# Editing a nanobody against a HicB family protein

The target is a predicted nuclease of the RNase H fold, HicB family, from Alphaproteobacteria.

Target sequence: MVTAYYPAIVERAGAGYSVFFPDLPGCTSAGATLQEAARAAEAALNGHLISIVEAGEALPDPSEMDDLERDPEIDEVARILVRGEYPGRSVDINVTTEE

Starting nanobody, numbered sequentially along the chain: QVQLVESGGGLVQAEGSLRLSCLVSGDISKNPIMGWYRQAPGKQREFVARIYAGGYQRYADSVRGRFTISKDNSKKTLYLQMGSLQPEDTAVYYCRLVSGGEYWGQGTQVTVSS

In silico complex, binder last:
């Protein structure tokens, strides 16, 4: 397993919180509490990274958190670094085709 | 100095399509936020779509599934592809940039006839 950290933005959303990753289109999560939203963001990130790797696509480079702009129109309550885990790319040089 | 110039507005029939462009010039930050807003006559300016430098996108509920925001970093251009246009989409559309500050273009008129 390979580990990578991506910045995420936490915003207030209705009755709870939503989390999105500026570097990862489509990678979001939500939760009723901040801790739940953060935990869900970890799960969402892991699934998203695994999907990219399994599709054979390159992972986007994480932005530096200090380089991210703050949009005052977003009700941002926190910025967090979220740990993602995904299987390391294995070279299938040891795979033998039997057919 | 940062400048934003919108283009691509015009008159289009309902159910039609239109593509807006916003050319960005000047020194901008490494991870700018870019977006589109619109203002219909007698209404407040409203959010349409936003894109982050890393590609994360968000849309207003009223345009989700019909509009697509995109950018071309090599041309320093932001786009809005508008499909399935309806008369209620009629507005002046503004390009917005967040890059060490907030910047707005002058707007381009979109008119959707029935």
């Amino acid at each position: 397993m390979v580990t990578a950290y991506y910045p995420a933005i936490v915003e207030r959303a209705g009755a709870g919180y939503s989390v999105f990753f500026p570097d990862l289109p489509g990678c979001t999560s939500a939760g009723a509490t901040l801790q739940e939203a953060a935990r869900a963001a970890e799960a969402a990130l892991n699934g998203h990274l695994i999907s990219i790797v399994e599709a054979g696509e390159a992972l986007p480079d994480p932005s530096e958190m200090d380089d991210l702009e703050r949009d005052p129109e977003i009700d941002e309550v926190a910025r967090i670094l979220v740990r993602g885990e995904y299987p390391g790319r294995s070279v299938d040089i040891n795979v033998t085709t039997e057919e | 100095q940062v400048q934003l110039v919108e283009s691509g507005g015009g008159l289009v029939q309902a159910e039609g399509s239109l593509r807006l462009s916003c050319l960005v010039s000047g020194d901008i930050s490494k991870n700018p936020i870019m977006g589109w807003y619109r203002q219909a006559p007698g209404k407040q300016r409203e959010f349409v779509a936003r894109i982050y430098a890393g590609g994360y996108q968000r849309y207003a509920d009223s345009v989700r599934g019909r509009f697509t925001i995109s950018k071309d970093n090599s041309k320093k251009t932001l786009y809005l592809q508008m499909g399935s246009l309806q008369p209620e989409d009629t507005a002046v559309y503004y390009c917005r940039l967040v890059s060490g500050g907030e910047y707005w273009g002058q707007g381009t008129q979109v008119t959707v006839s029935s």

All structures and effects on binding described here are computed predictions, not measurements.

## CDR2 and the acidic target loop

Variant 1 makes the edits Tyr56Val in CDR2 and Arg96Asn in CDR3, and is expected to be a stronger binder than the start. Val56 keeps the tyrosine's contacts with target Phe20 and Pro22, trades Thr28 for Pro25, and loses a backbone hydrogen bond to Pro22. Asn96 gives up salt bridges to target Asp71 and Glu73.

Nearby, binder Tyr52 leaves target Pro22 and hydrogen-bonds to Asp71. Target Glu73 gains contact with binder Phe47, loses its salt bridge to Arg50, and no longer sits near the like charge of Glu102. This rearrangement may outweigh the lost salt bridges, though neither edit can be credited alone. Both carry forward into the running best.

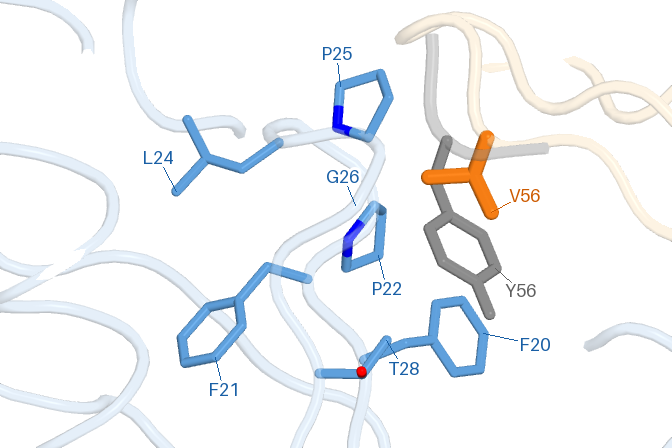
Tyr56Val near target Phe20, Pro22, Pro25 and Thr28, with the old side chain gray, the new one orange and target residues blue. Dashes in these pictures mark polar contacts in a single prediction; only those that persist from model to model count as bonds in the text.

## CDR1 and the edges of the interface

Variant 2 combines Ser29Gly, Asn31Val, Gly54Asp and Val98Ile, and ranks far worse than the running best. The model cannot place it reliably, so its contacts are unknown. The edits remove the polar side chains of Ser29, which hydrogen-bonds to target Glu69, and Asn31, which bonds to target Ser63 and the Asp67 backbone. They could also put a repelling charge near target Asp23.

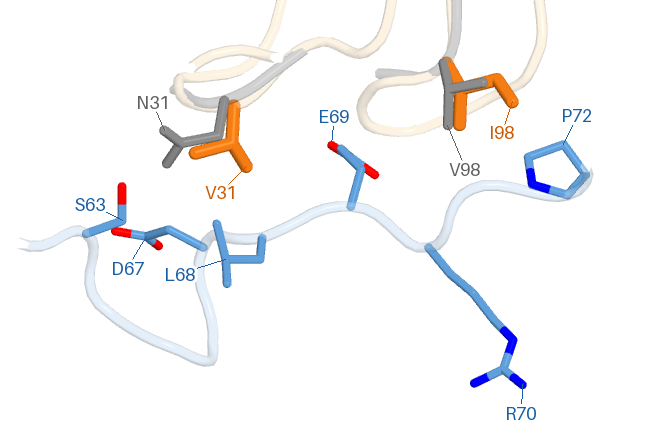
Asn31Val and Val98Ile laid onto the earlier pose, beside target Ser63, Asp67, Leu68, Glu69 and Pro72.

Variant 3, with Gly55Phe and Gly100Asn, is computed to be strongly unfavorable. Where Gly55 only grazes target Pro22 and Pro25, the new ring lies against both, along with Leu24 and Gly26. Asn100 retains the backbone hydrogen bond to target Glu69. The pose shifts, however: binder Lys30 switches its salt bridge from target Asp67 to Asp23, and binder Tyr52 loses its bond to target Asp71. Making room for the ring may cost more than its contacts return.

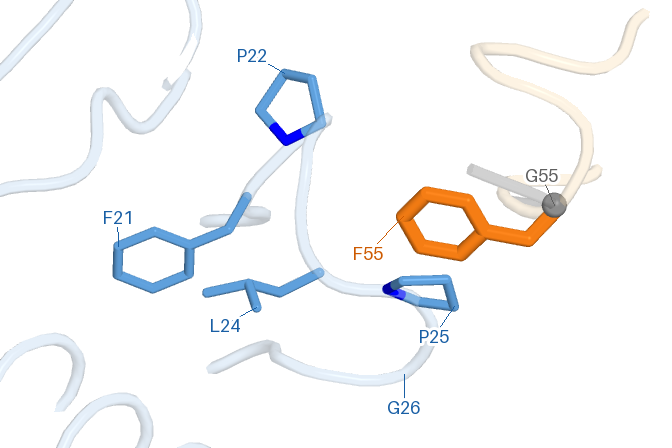
Gly55Phe with the old binder laid onto the new pose, beside target Pro22, Leu24, Pro25 and Gly26.

Variant 4 carries Ser29Thr, Asn31Ser, Pro32Gly and Tyr52Phe, and is much less likely to bind, by the model. Thr29 loses the hydrogen bond to target Glu69. The shorter Ser31 still holds target Asp67 but no longer reaches Ser63 or Leu68. Phe52 rests against target Phe20, Asp71 and Ile74, yet has no hydroxyl to offer Asp71. Binder Lys30 also loses its salt bridge. These polar losses probably add up, and glycine in place of proline may loosen CDR1.

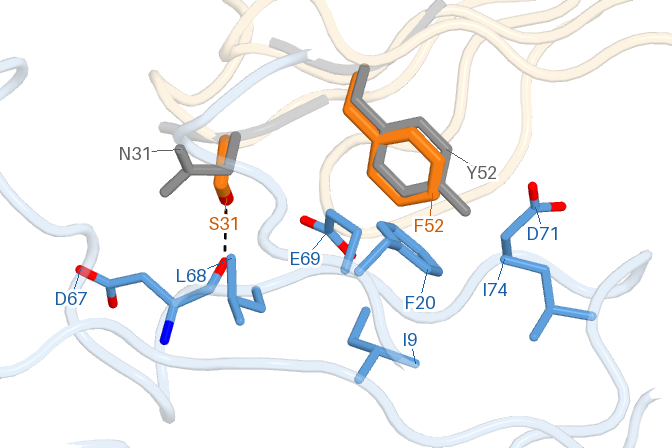
Tyr52Phe and Asn31Ser with target Phe20, Asp67, Leu68, Asp71 and Ile74.

In variant 5, Pro32Thr and Gly100Phe are predicted to be highly damaging. Thr32 loses the proline's faint contact with target Glu69, while Phe100 makes only the backbone bond that glycine already provides. Elsewhere, binder Lys30 parts from target Asp67, and binder Val98 from target Pro72. Since little changes in the edited residues' own contacts, altered loop shape is a possible cause.

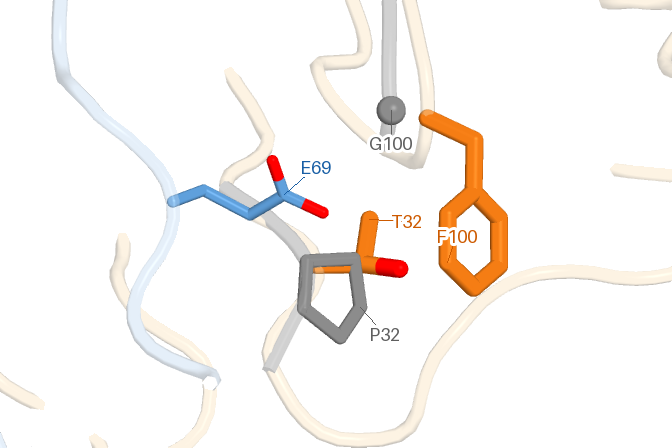
Gly100Phe and Pro32Thr beside target Glu69.

## Around target Asp71 and Pro72

Variant 6 brings together Ser29Arg, Arg50His, Val98Ile and Gly100Ala, and ranks better than the running best. In CDR2, His50 replaces a salt bridge to target Asp71 with a hydrogen bond and close packing against the same residue. In CDR3, Ile98 keeps contact with target Glu69 and Pro72, and Ala100 keeps the backbone bond to Glu69. Arg29 loses the serine's hydrogen bond to Glu69.

A compact ring and a little more nonpolar surface may fit this target loop more snugly, but the individual contributions are not separated. All four edits join the running best.

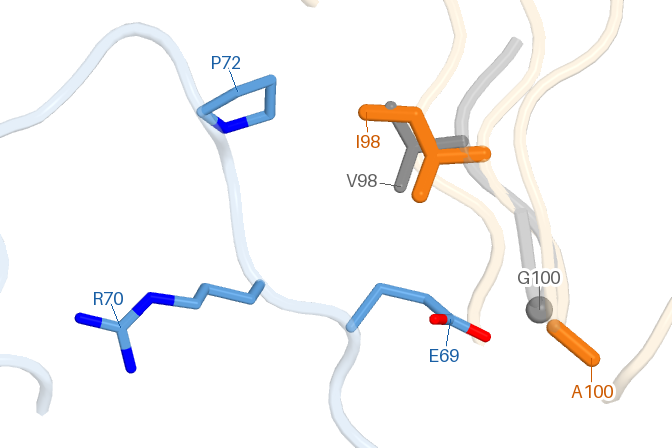
Val98Ile and Gly100Ala beside target Glu69, Arg70 and Pro72.

With His50Lys and Val56Leu, variant 7 is expected to be a much weaker binder. No dependable placement on the target emerges. Flexible lysine may fail to reproduce the histidine's fit against target Asp71 despite its complementary charge. Leucine may also have the wrong shape for target Phe20, Pro22 and Pro25, although size alone is a doubtful explanation because the starting design accommodates tyrosine there.

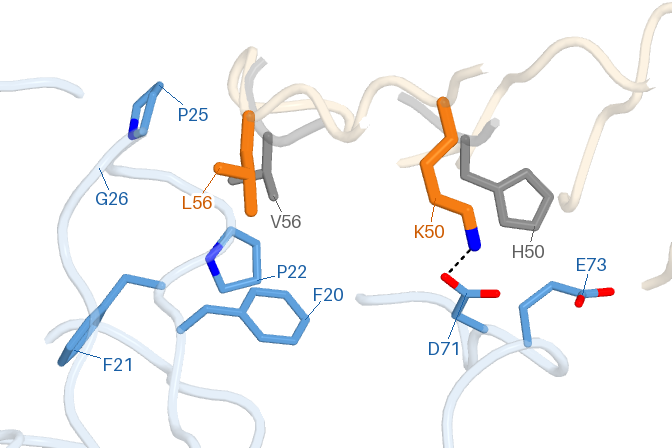
Val56Leu and His50Lys with target Phe20, Pro22, Pro25, Asp71 and Glu73.

Variant 8 introduces Arg29His, Asn31Ser, Gly54Phe and Glu102Ser, a set computed to be very unfavorable. Ser31 loses the asparagine's hydrogen bond to target Ser63 and its packing against Asp67 and Leu68. Phe54 gains contact with target Asp23, while His29 and Ser102 give up only marginal contacts. As in variant 4, shortening binder residue 31 is a plausible source of the loss.

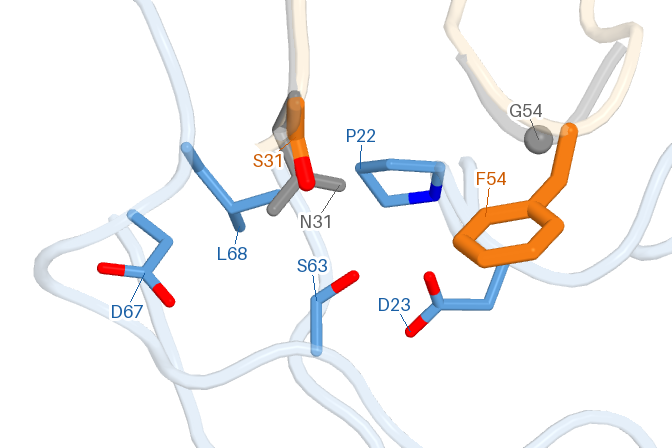
Asn31Ser and Gly54Phe with target Pro22, Asp23, Ser63, Asp67 and Leu68.

Variant 9 pairs Ile33Val with Ile98Tyr and ranks worse. In the running best, both isoleucines lean against target Glu69. Val33 now holds only target Asp71 and Tyr98 only target Pro72, while binder Arg58 gains contact with target Ile74. Glutamate has a nonpolar stem as well as a charged tip, and losing the packing around it may explain the decline.

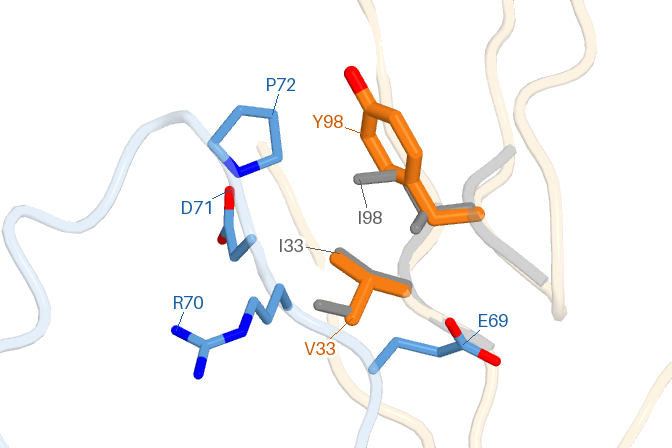
Ile98Tyr and Ile33Val along target Glu69, Arg70, Asp71 and Pro72.

## CDR2 and the surface around target Phe20

Variant 10 makes Tyr52Asp and Gly55Asn, which are predicted to be severely damaging. Tyr52 spans target Phe20 and Asp71 and hydrogen-bonds to the latter. Aspartate removes those contacts and sets a negative charge beside Asp71, a likely source of repulsion. Asn55 only brushes target Pro25, and binder Val56 comes away from target Phe20 and Pro22. New links from binder Arg29 to target Asp67 and from binder Lys30 to target Asp23 apparently do not compensate.

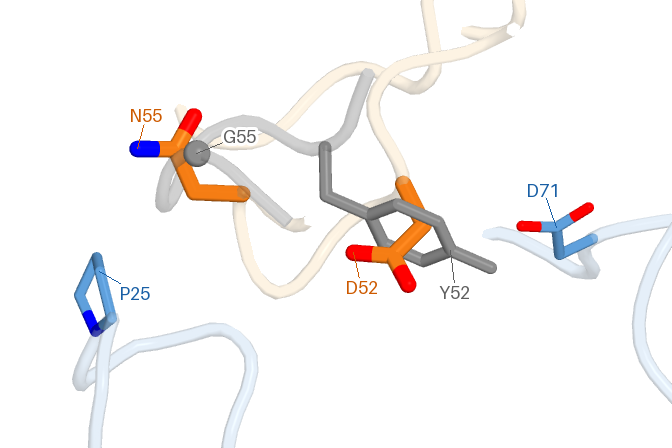
Tyr52Asp and Gly55Asn with the old binder laid onto the new pose, beside target Pro25 and Asp71.

Variant 11 contains Ile33Val, Val56Tyr, Ala100Gly and Gly101Asn, and by the model it is far less likely to bind. This time Val33 keeps target Glu69 and loses Asp71. Tyr56 contacts target Phe20 but lacks the valine's hold on Pro22 and Pro25. Gly100 preserves the backbone bond, and Asn101 finds no lasting partner. Thinner packing in two separate places is a reasonable explanation.

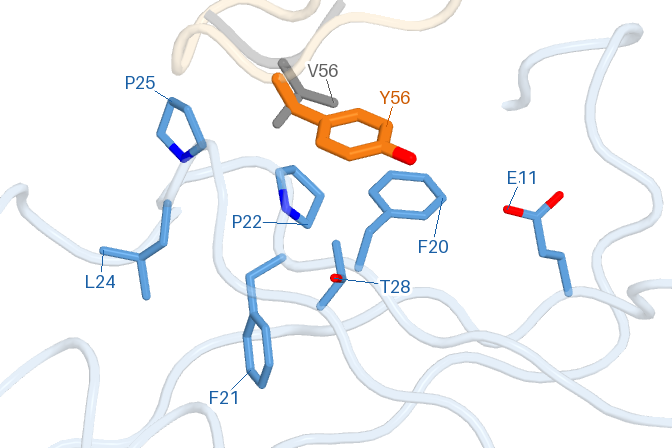
Val56Tyr among target Glu11, Phe20, Pro22, Pro25 and Thr28.

Variant 12, with Tyr52Trp, Gly54Tyr, Arg58Val and Ala100His, is expected to be a weaker binder. Trp52 keeps a hydrogen bond to target Asp71 and extends the packing to Ile9, Pro22 and Ile74. Tyr54 meets target Asp23, and His100 retains the backbone bond. Against this, Val58 exchanges the salt bridge to target Glu11 for contact with Ile74, and binder Asn31 loses its bond to target Ser63. The added packing seems not to make up for these polar links.

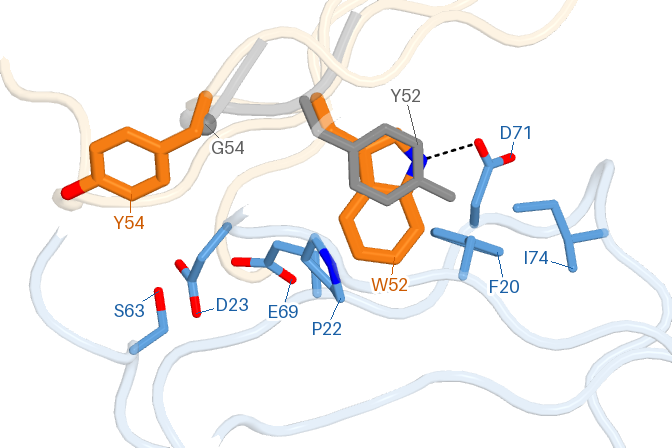
Tyr52Trp and Gly54Tyr with target Phe20, Pro22, Asp23, Asp71 and Ile74.

## Contacts with target Glu69 and Glu11

In variant 13, Gly54Gln, Ile98Ser, Ser99Asp and Ala100Ser are computed to be markedly unfavorable. Small, polar Ser98 loses the packing against target Glu69 and Pro72, and Asp99 places a like charge near Glu69. Gln54 reaches target Asp23, and Ser100 keeps the backbone bond. CDR3 probably suffers from both lost nonpolar contact and added repulsion.

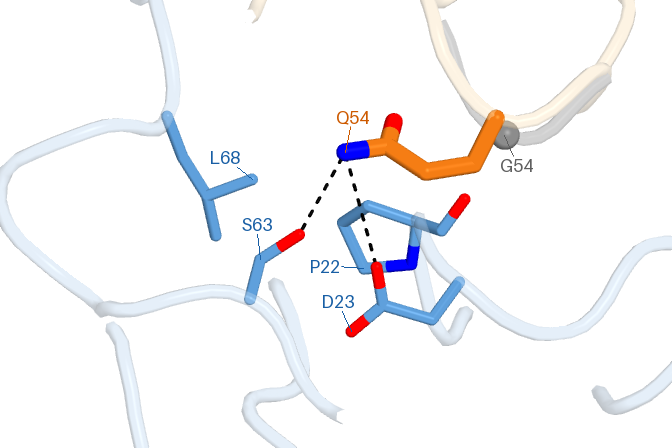
Gly54Gln near target Pro22, Asp23, Ser63 and Leu68.

Variant 14 combines Asn31Gly, Gly54Leu, Arg58Lys and Ile98Val, and ranks far worse. Lys58 preserves the salt bridge to target Glu11 and adds contacts with Phe20 and Ile74, while Leu54 meets target Asp23. Gly31, however, loses target Ser63, Asp67 and Leu68, and Val98 only skims target Glu69, Arg70 and Pro72. Because valine at 98 serves in an earlier running best, removal of the Asn31 side chain is the likelier suspect.

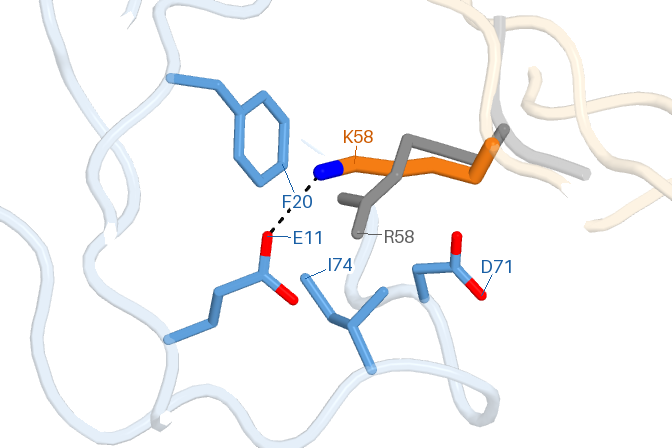
Arg58Lys with target Glu11, Phe20, Asp71 and Ile74.

Variant 15 makes Ile33Val and His50Arg, and is less likely to bind, by the model. Arg50 restores the salt bridge to target Asp71 and lies against it, but Val33 loses Asp71 and keeps only Glu69. Binder Arg29 gains a bond to the target Asp66 backbone, and binder Arg58 contacts target Ile74. Either edit could be responsible, though valine again appears too short to span both acidic residues.

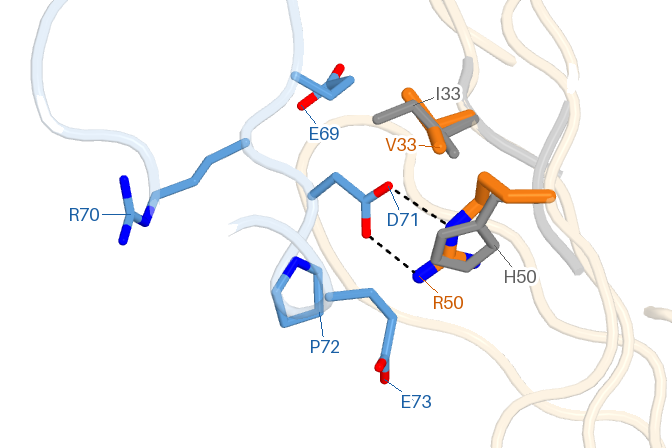
His50Arg and Ile33Val along target Glu69, Asp71, Pro72 and Glu73.

Variant 16 carries Gly55Asp, Arg58Gly, Ser99Ala and Ala100Val, together predicted to be very damaging. The model finds no trustworthy arrangement of the complex, so contacts cannot settle the cause. Glycine at 58 cannot form the salt bridge to target Glu11, and aspartate at 55 may disturb the CDR2 turn beside target Pro22 and Pro25.

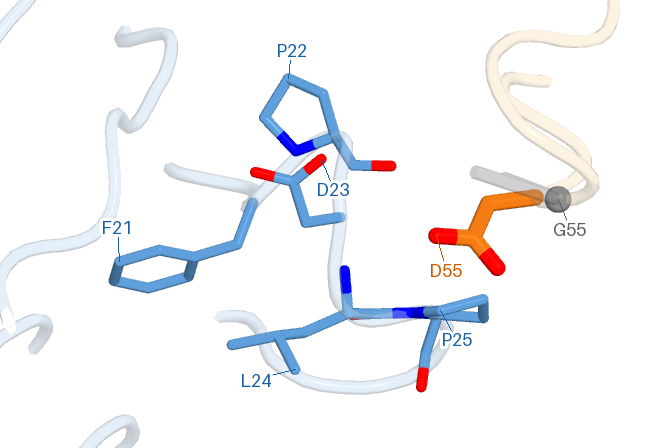
Gly55Asp laid onto the earlier pose, near target Pro22, Asp23 and Pro25.

## The whole interface

The overall best is variant 6, which is expected to be a much stronger binder than the start and has a confidently predicted interface. It carries Ser29Arg, Arg50His, Tyr56Val, Arg96Asn, Val98Ile and Gly100Ala.

Final sequence: QVQLVESGGGLVQAEGSLRLSCLVSGDIRKNPIMGWYRQAPGKQREFVAHIYAGGVQRYADSVRGRFTISKDNSKKTLYLQMGSLQPEDTAVYYCNLISAGEYWGQGTQVTVSS

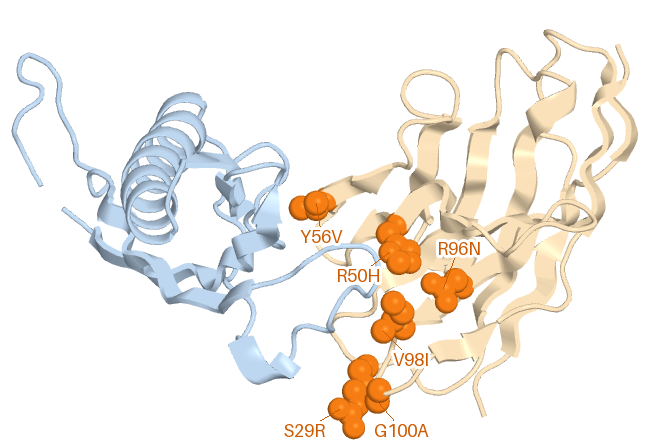
The final complex, with the target pale blue, the binder pale orange and the side chains that differ from the start as orange spheres.

The predictions favor a binder that fits closely around the target's acidic loop from Asp67 to Glu73. Hydrogen-bonding rings, His50 and Tyr52, meet target Asp71. Branched nonpolar side chains flank target Glu69, with binder Ile33 also reaching Asp71 and binder Ile98 reaching Pro72. Asn31 supplies an amide long enough to bond to target Ser63 while lying against Asp67 and Leu68. Framework Tyr37 and Phe47 cover target Glu73. Binder position 100 bonds to target Glu69 through the backbone, and a small alanine suffices there.

On the neighboring surface, the predictions favor compact Val56 against target Phe20, Pro22 and Pro25, and positively charged Arg58 opposite target Glu11.

They disfavor acidic side chains near target Glu69 or Asp71, shorter side chains at binder positions 31, 33 and 98, and replacement of binder Gly54 or Gly55, even when that adds contacts. Extra salt bridges to the acidic loop bring no assured benefit, since both improvements give up at least one. Every variant changes several residues at once, so these preferences are inferences from recurring patterns.